The target is a peptidoglycan binding-like domain-containing protein from Cyanobacteriota.

Target sequence: MQANIESAAAAAINMPVLKNGDSGEAVRFLEQLLICYGYLSKNEFDAKFDADTLKAVESFQKDRKLKVDGIVGELTWRALGSACKR

Starting binder: PSVEEIFNLLAKTGNRIFTGEASLEELREVIREVRSRPEASRRMERALREVLREEGYPEEVVGASLEQLMEIFEEAVREGNPEFFFKVMRFLMQ

Computed backbone of the complex, before any changes:
Amino acid sequence: MQANIESAAAAAINMPVLKNGDSGEAVRFLEQLLICYGYLSKNEFDAKFDADTLKAVESFQKDRKLKVDGIVGELTWRALGSACKR
Amino acid sequence: PSVEEIFNLLAKTGNRIFTGEASLEELREVIREVRSRPEASRRMERALREVLREEGYPEEVVGASLEQLMEIFEEAVREGNPEFFFKVMRFLMQ
């Protein structure tokens, strides 16, 4: 068993998993991208993963044909980075 | 492109690097665009110094040249530590 399997997984995908109830700099970054893509308005921006953030993530996931679970993991982060508009 | 569009591109490029979908060279291309714009350069420089200060670096590091600050930024992204990147983007995206 590799003692650094967690570290190796982090190196392959270096974005944290985010969900309802989280806060911090990664959540702020997520919200800024959602605002950029038009899923969240600046009036809804509060740097906390709350109901408005959840709704925005779920809408983004639906539009990108992802699992609509409100959880920002590897596939959702990849979609957030590869959008062709804005 | 506007300064805001450049910083949005910087955010997306870093995101794509952290998901393994973009290269450090793509980041360097965006950084070159930032450096070609006086307003973008000033904002990036301020952001980098503030984040380094928040991280507790000594003033001789915080006071490094913009070129050296950009190298620190690139190295943080290369090391795969997105937290420093997120902190810088906090100051650039509004």

Nothing here is measured: every structure and every effect on binding is a computed prediction.

Binder F86 lies against target M15, P16, E25, A26 and F29. Does F86->Y enhance binding? No, it greatly reduces predicted binding. The variant has no reliable bound arrangement, perhaps because this largely nonpolar patch cannot accommodate the added hydroxyl.

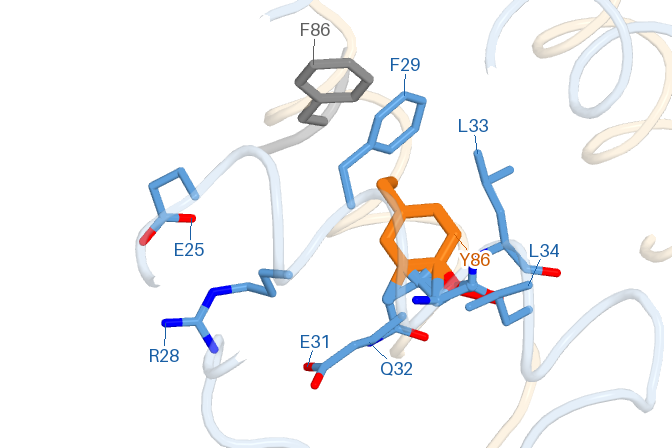
F86->Y near target E25, R28 and F29, with the old side chain gray, the new one orange and target residues blue. Here and below, any dashes link polar atoms that lie close in one sampled model; some don't hold up in repeat predictions, and the text doesn't count them.

Binder K87 touches target E25, while binder R90 forms a salt bridge with E25 and lies beside the like-charged target R28. Does K87->N + R90->E favour binding or disfavour it? It is predicted to disfavour it strongly, and no clear binding mode emerges. Removing two positive charges and adding a negative one near E25 probably outweighs any relief beside R28.

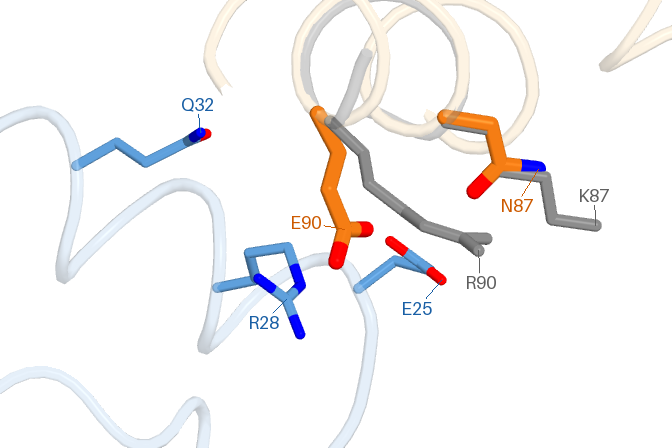
K87->N + R90->E overlaid on the earlier pose, with target E25, R28 and Q32.

The binder's loop residue G80 grazes target N14, and its K87 meets target E25. Does G80->R + K87->F retain less affinity than the best design so far? Yes, it is expected to retain less. R80 hydrogen-bonds to N14 and F87 still touches E25, but binder F86 loses target P16. The new bonds may not repay that loss and the missing charge at 87.

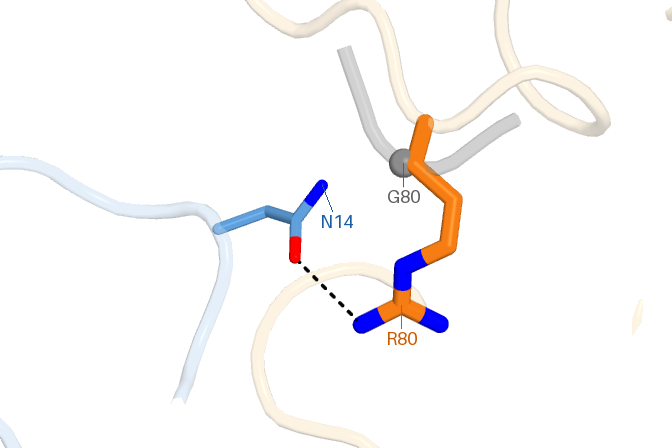
G80->R beside target N14.

Binder F18 rests on target N14 and M15 and shares a backbone hydrogen bond with N14, which binder G80 brushes. Does F18->W + G80->N match, exceed or fall short of the best design so far? Its computed binding falls far short, with no dependable placement. Two larger residues may crowd this target loop, though either could be responsible.

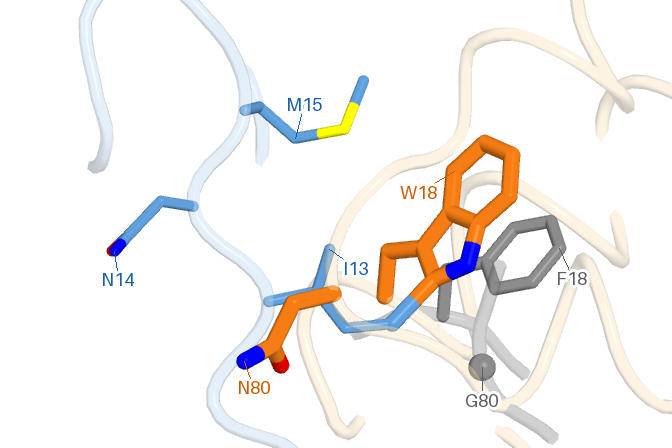
F18->W + G80->N with target I13, N14 and M15.

Binder K12 touches target Y37 and hydrogen-bonds to the backbone of target R86, while binder F85 meets target F29. Is K12->F + F85->H enhancing, neutral or detrimental? About neutral, by prediction. F12 reaches target L33, C36, Y37, G81 and C84, and H85 keeps F29. The added packing may be offset by losses: the bond to R86, binder N15's contact with G81, and binder E21's salt bridge to target R78. Neither swap is kept.

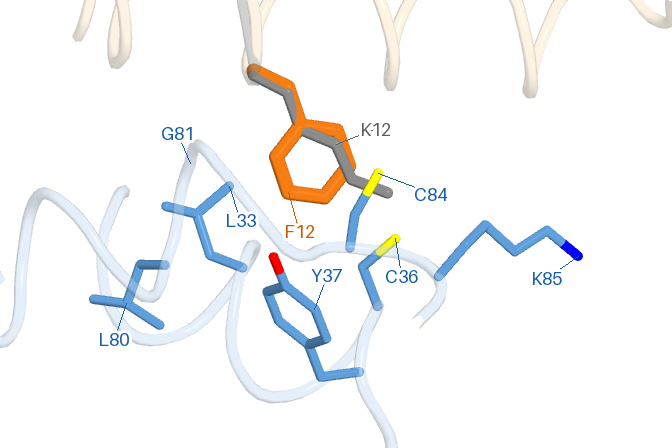
K12->F with target L33, C36, Y37, G81 and C84.

Does F86->L, replacing the binder ring that spans target M15, P16, E25, A26 and F29, improve binding? No, modelled binding drops sharply. Leucine keeps only A26 and F29, although binder G80 gains a backbone hydrogen bond to target N14. Being hydrophobic seems insufficient here without the ring's reach.

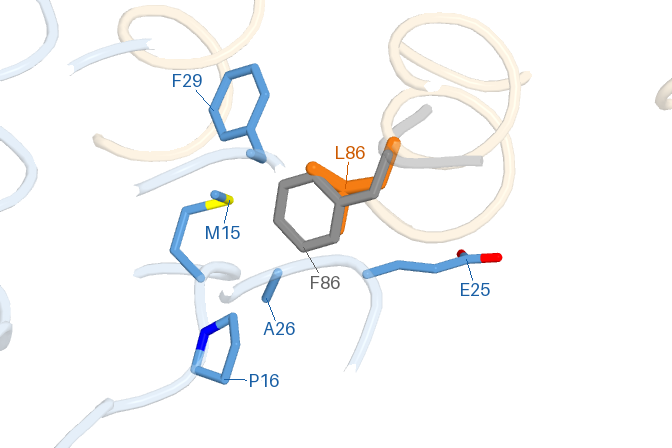
F86->L with target M15, P16, E25, A26 and F29.

Binder N15, in the first helix, sits against target M15, F29 and G81 and hydrogen-bonds to the backbone of target W77. Does N15->D help binding or hinder it? It hinders predicted binding severely, leaving the complex poorly defined. Aspartate's side chain cannot donate a hydrogen bond, and burying its charge among nonpolar neighbours is probably costly.

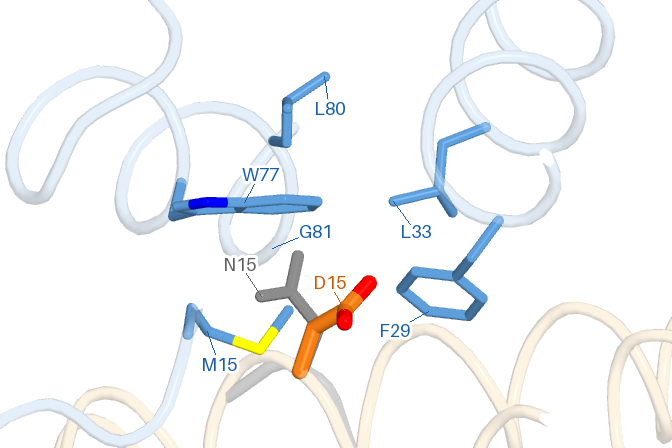
N15->D overlaid on the earlier pose, with target M15, F29, W77 and G81.

Does F18->I, at the binder's contact with target N14 and M15, leave less affinity? Yes, predicted affinity is lower. I18 keeps M15 but loses both the packing and the backbone bond with N14, and binder P82 also leaves N14. Binder Q94 gains a backbone hydrogen bond to target K42, but the shorter, branched side chain at 18 apparently supports the target loop less well.

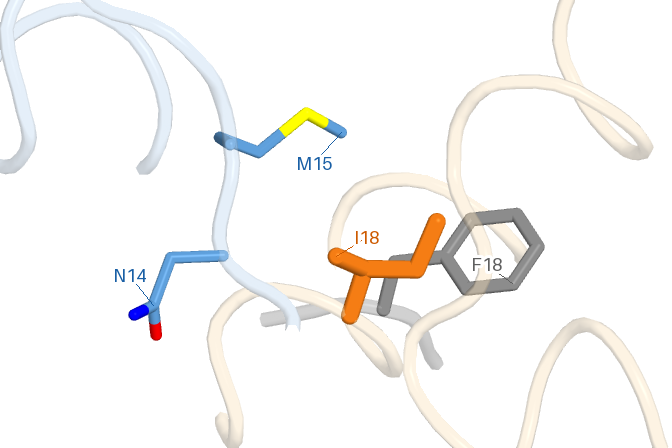
F18->I beside target N14 and M15.

Binder N15 nestles by target M15, F29, W77 and G81, and binder K87 by target E25. Does N15->D + K87->D equal, surpass or trail the best design so far? It trails far behind in computed binding, with no convincing fit. N15->D does this alone, so any further harm from an acid near E25 cannot be separated out.

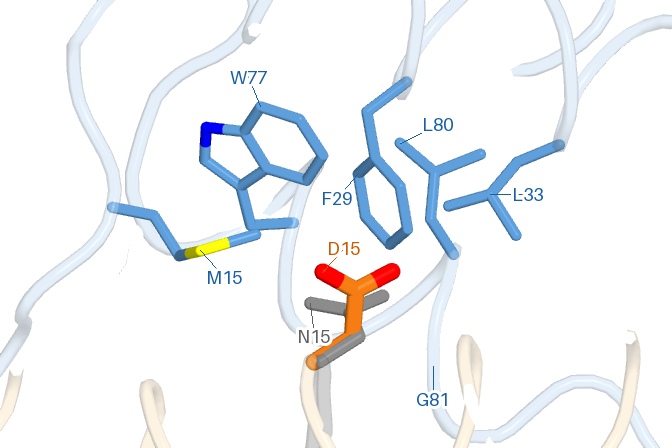
N15->D from the paired swap, overlaid on the earlier pose near target M15, F29 and W77.

The binder's loop residue E21 forms a salt bridge with target R78. How would you classify E21->Y: enhancing, neutral or detrimental? Detrimental to predicted affinity. Tyrosine still touches R78 and hydrogen-bonds to it, but the charge pairing goes, as does binder T19's backbone bond to that arginine. An acidic partner seems to suit it better.

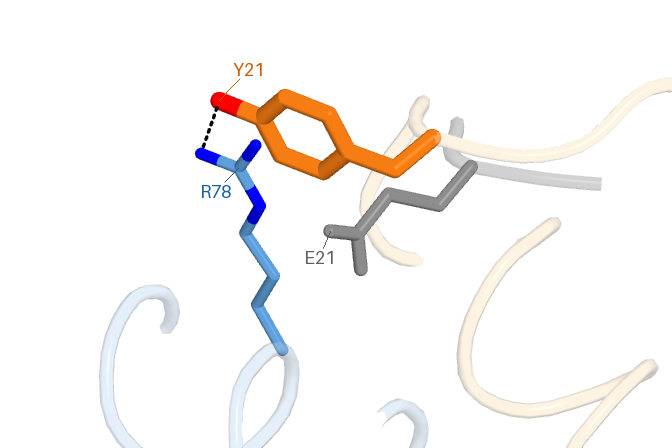
E21->Y beside target R78.

Binder R16 leans on target G81, and binder E83 only skims target E25. Does R16->L + E83->D strengthen binding? No, binding is predicted to be much weaker, and the binder's position becomes uncertain. These sparse contacts do not explain so large a drop, and neither swap is tested alone.

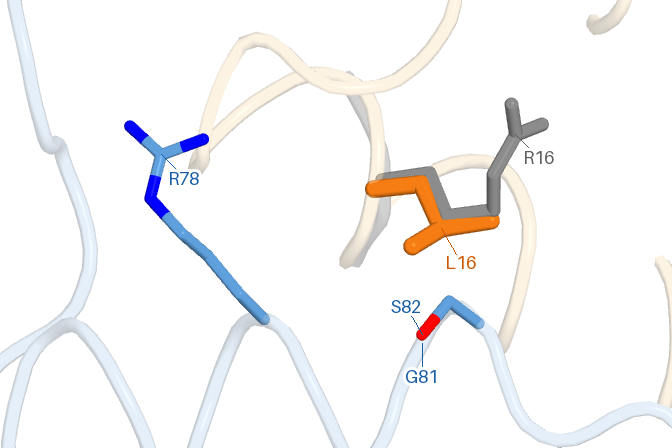
R16->L overlaid on the earlier pose, with target R78, G81 and S82.

Binder K12 contacts target Y37 and the backbone of target R86. Is K12->R favourable or unfavourable for binding? Favourable, by prediction, so this variant replaces the start as the best design so far. R12 only brushes target Y37 and G81 and lacks the bond to R86, while binder R90 gains packing against target E25. The positive charge is preserved, but the contacts offer no clear reason for the gain.

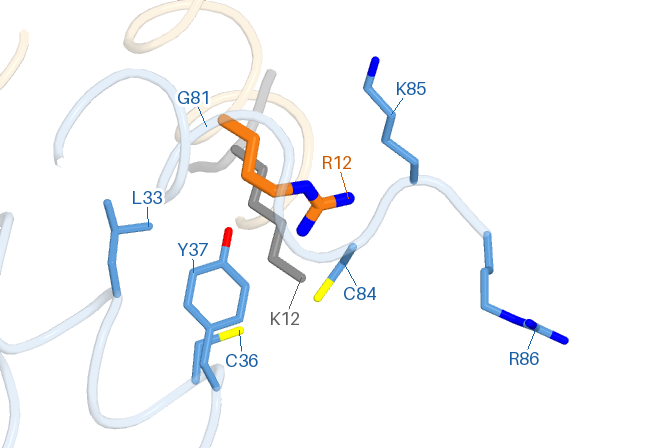
K12->R with target Y37, G81 and R86.

In this design, neither the binder's own R78, in its fifth helix, nor its G80 touches the target consistently. Does R78->L + G80->A hold less affinity than the best design so far? Yes, modelled affinity is lower, even though A80 now meets target N14. The binder's loop may need glycine's flexibility, but the two effects are not separated.

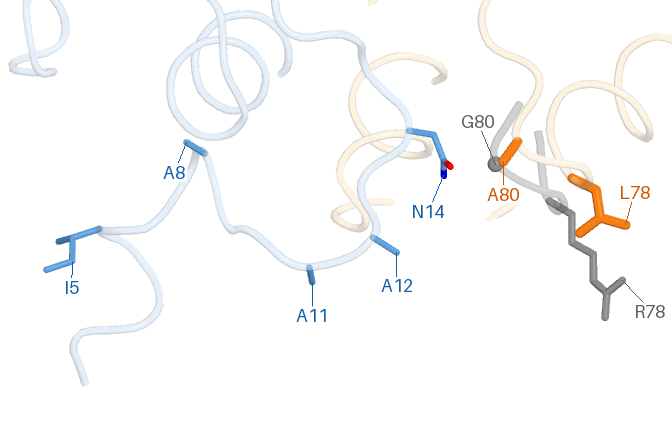
R78->L + G80->A with target I5, A8, A11, A12 and N14.

Binder I17 and R78 both lack lasting target contacts. Does I17->G + R78->K retain, exceed or fall short of the binding of the best design so far? It falls far short in prediction, with no trustworthy docked structure. Glycine might destabilize the first helix, which carries much of the interface, though the lysine could contribute.

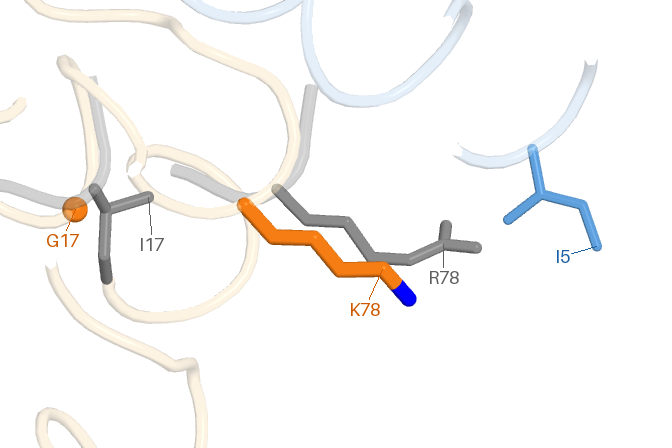
I17->G + R78->K with target I5.

Binder F86 covers the patch around target M15, A26 and F29, while binder M93 touches target F29 and Q32, with a backbone hydrogen bond to Q32. Is F86->I + M93->Y helpful, neutral or harmful? Very harmful to expected affinity, and the binder finds no settled position. Losing the ring at 86 is a plausible cause, given the leucine result, but Y93 may share the blame.

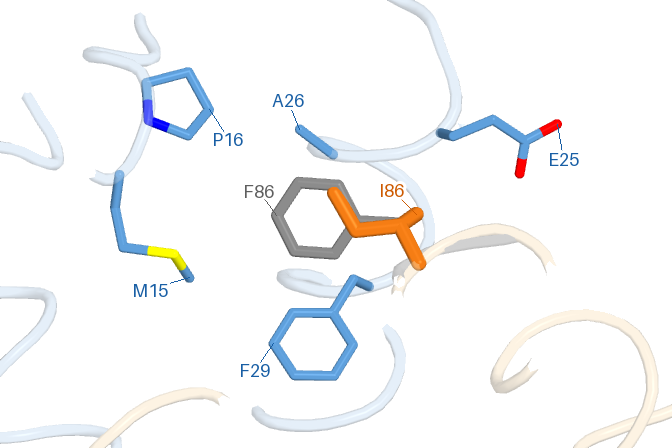
F86->I overlaid on the earlier pose, with target M15, P16, E25, A26 and F29.

Does R78->E, reversing the charge of a binder residue with no consistent target partner, enhance binding? No, predicted binding is essentially unaltered, and the swap is not kept. E78 finds no regular partner either, which suggests that charge here matters little.

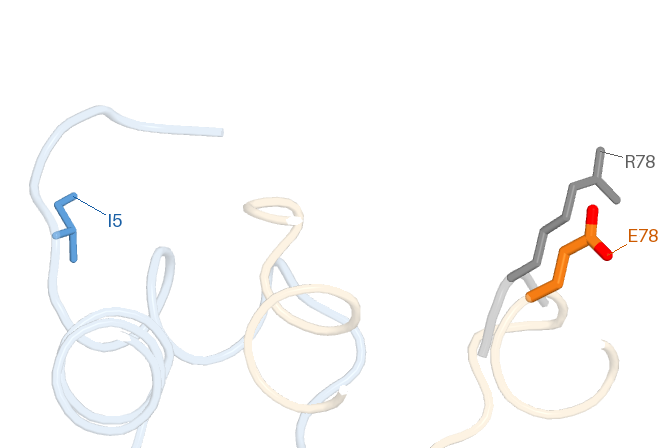
R78->E with target I5.

Binder N15 touches target M15, F29 and G81 and bonds to the backbone of target W77, whereas binder V62, in the fourth helix, has no stable target contact. Does N15->L + V62->I favour binding or disfavour it? It is predicted to favour it, and both swaps are kept. L15 gives up the hydrogen bond but packs against target M15, F29, W77, L80 and G81. I62 stays out of contact, and binder R90 loses its packing on target E25. A better hydrophobic fit at 15 is the likely reason, though no variant isolates it.

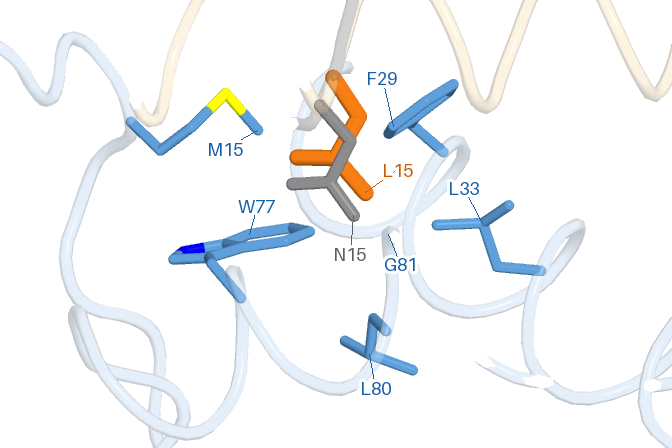
N15->L with target M15, F29, W77, L80 and G81.

The best design overall carries K12->R + N15->L + V62->I. It is predicted to bind far better than the start, with a confidently modelled interface.

Final binder: PSVEEIFNLLARTGLRIFTGEASLEELREVIREVRSRPEASRRMERALREVLREEGYPEEVIGASLEQLMEIFEEAVREGNPEFFFKVMRFLMQ

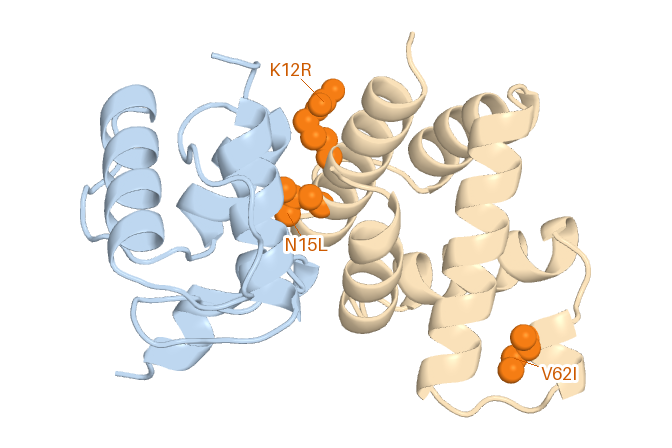
The final complex, with the target pale blue, the binder pale orange and the side chains changed from the start as orange spheres.

For this target, the predictions favour a hydrophobic centre around its M15 and F29, supplied by the binder's first and sixth helices. In the binder, that means phenylalanine at 86 and 18 and probably leucine at 15, with A11, F85, M89 and M93 also surrounding target F29. At the rim, they favour arginine at binder position 12 near target Y37, glutamate at 21 facing target R78, and positive side chains at 87 and 90 near target E25.

They argue against aspartate at binder position 15, tyrosine or leucine at 86, isoleucine at 18 and tyrosine at 21. Paired swaps suggest, less firmly, keeping binder R16, I17 and G80. Extra contacts alone are a poor guide, since several variants gain them without any rise in predicted affinity.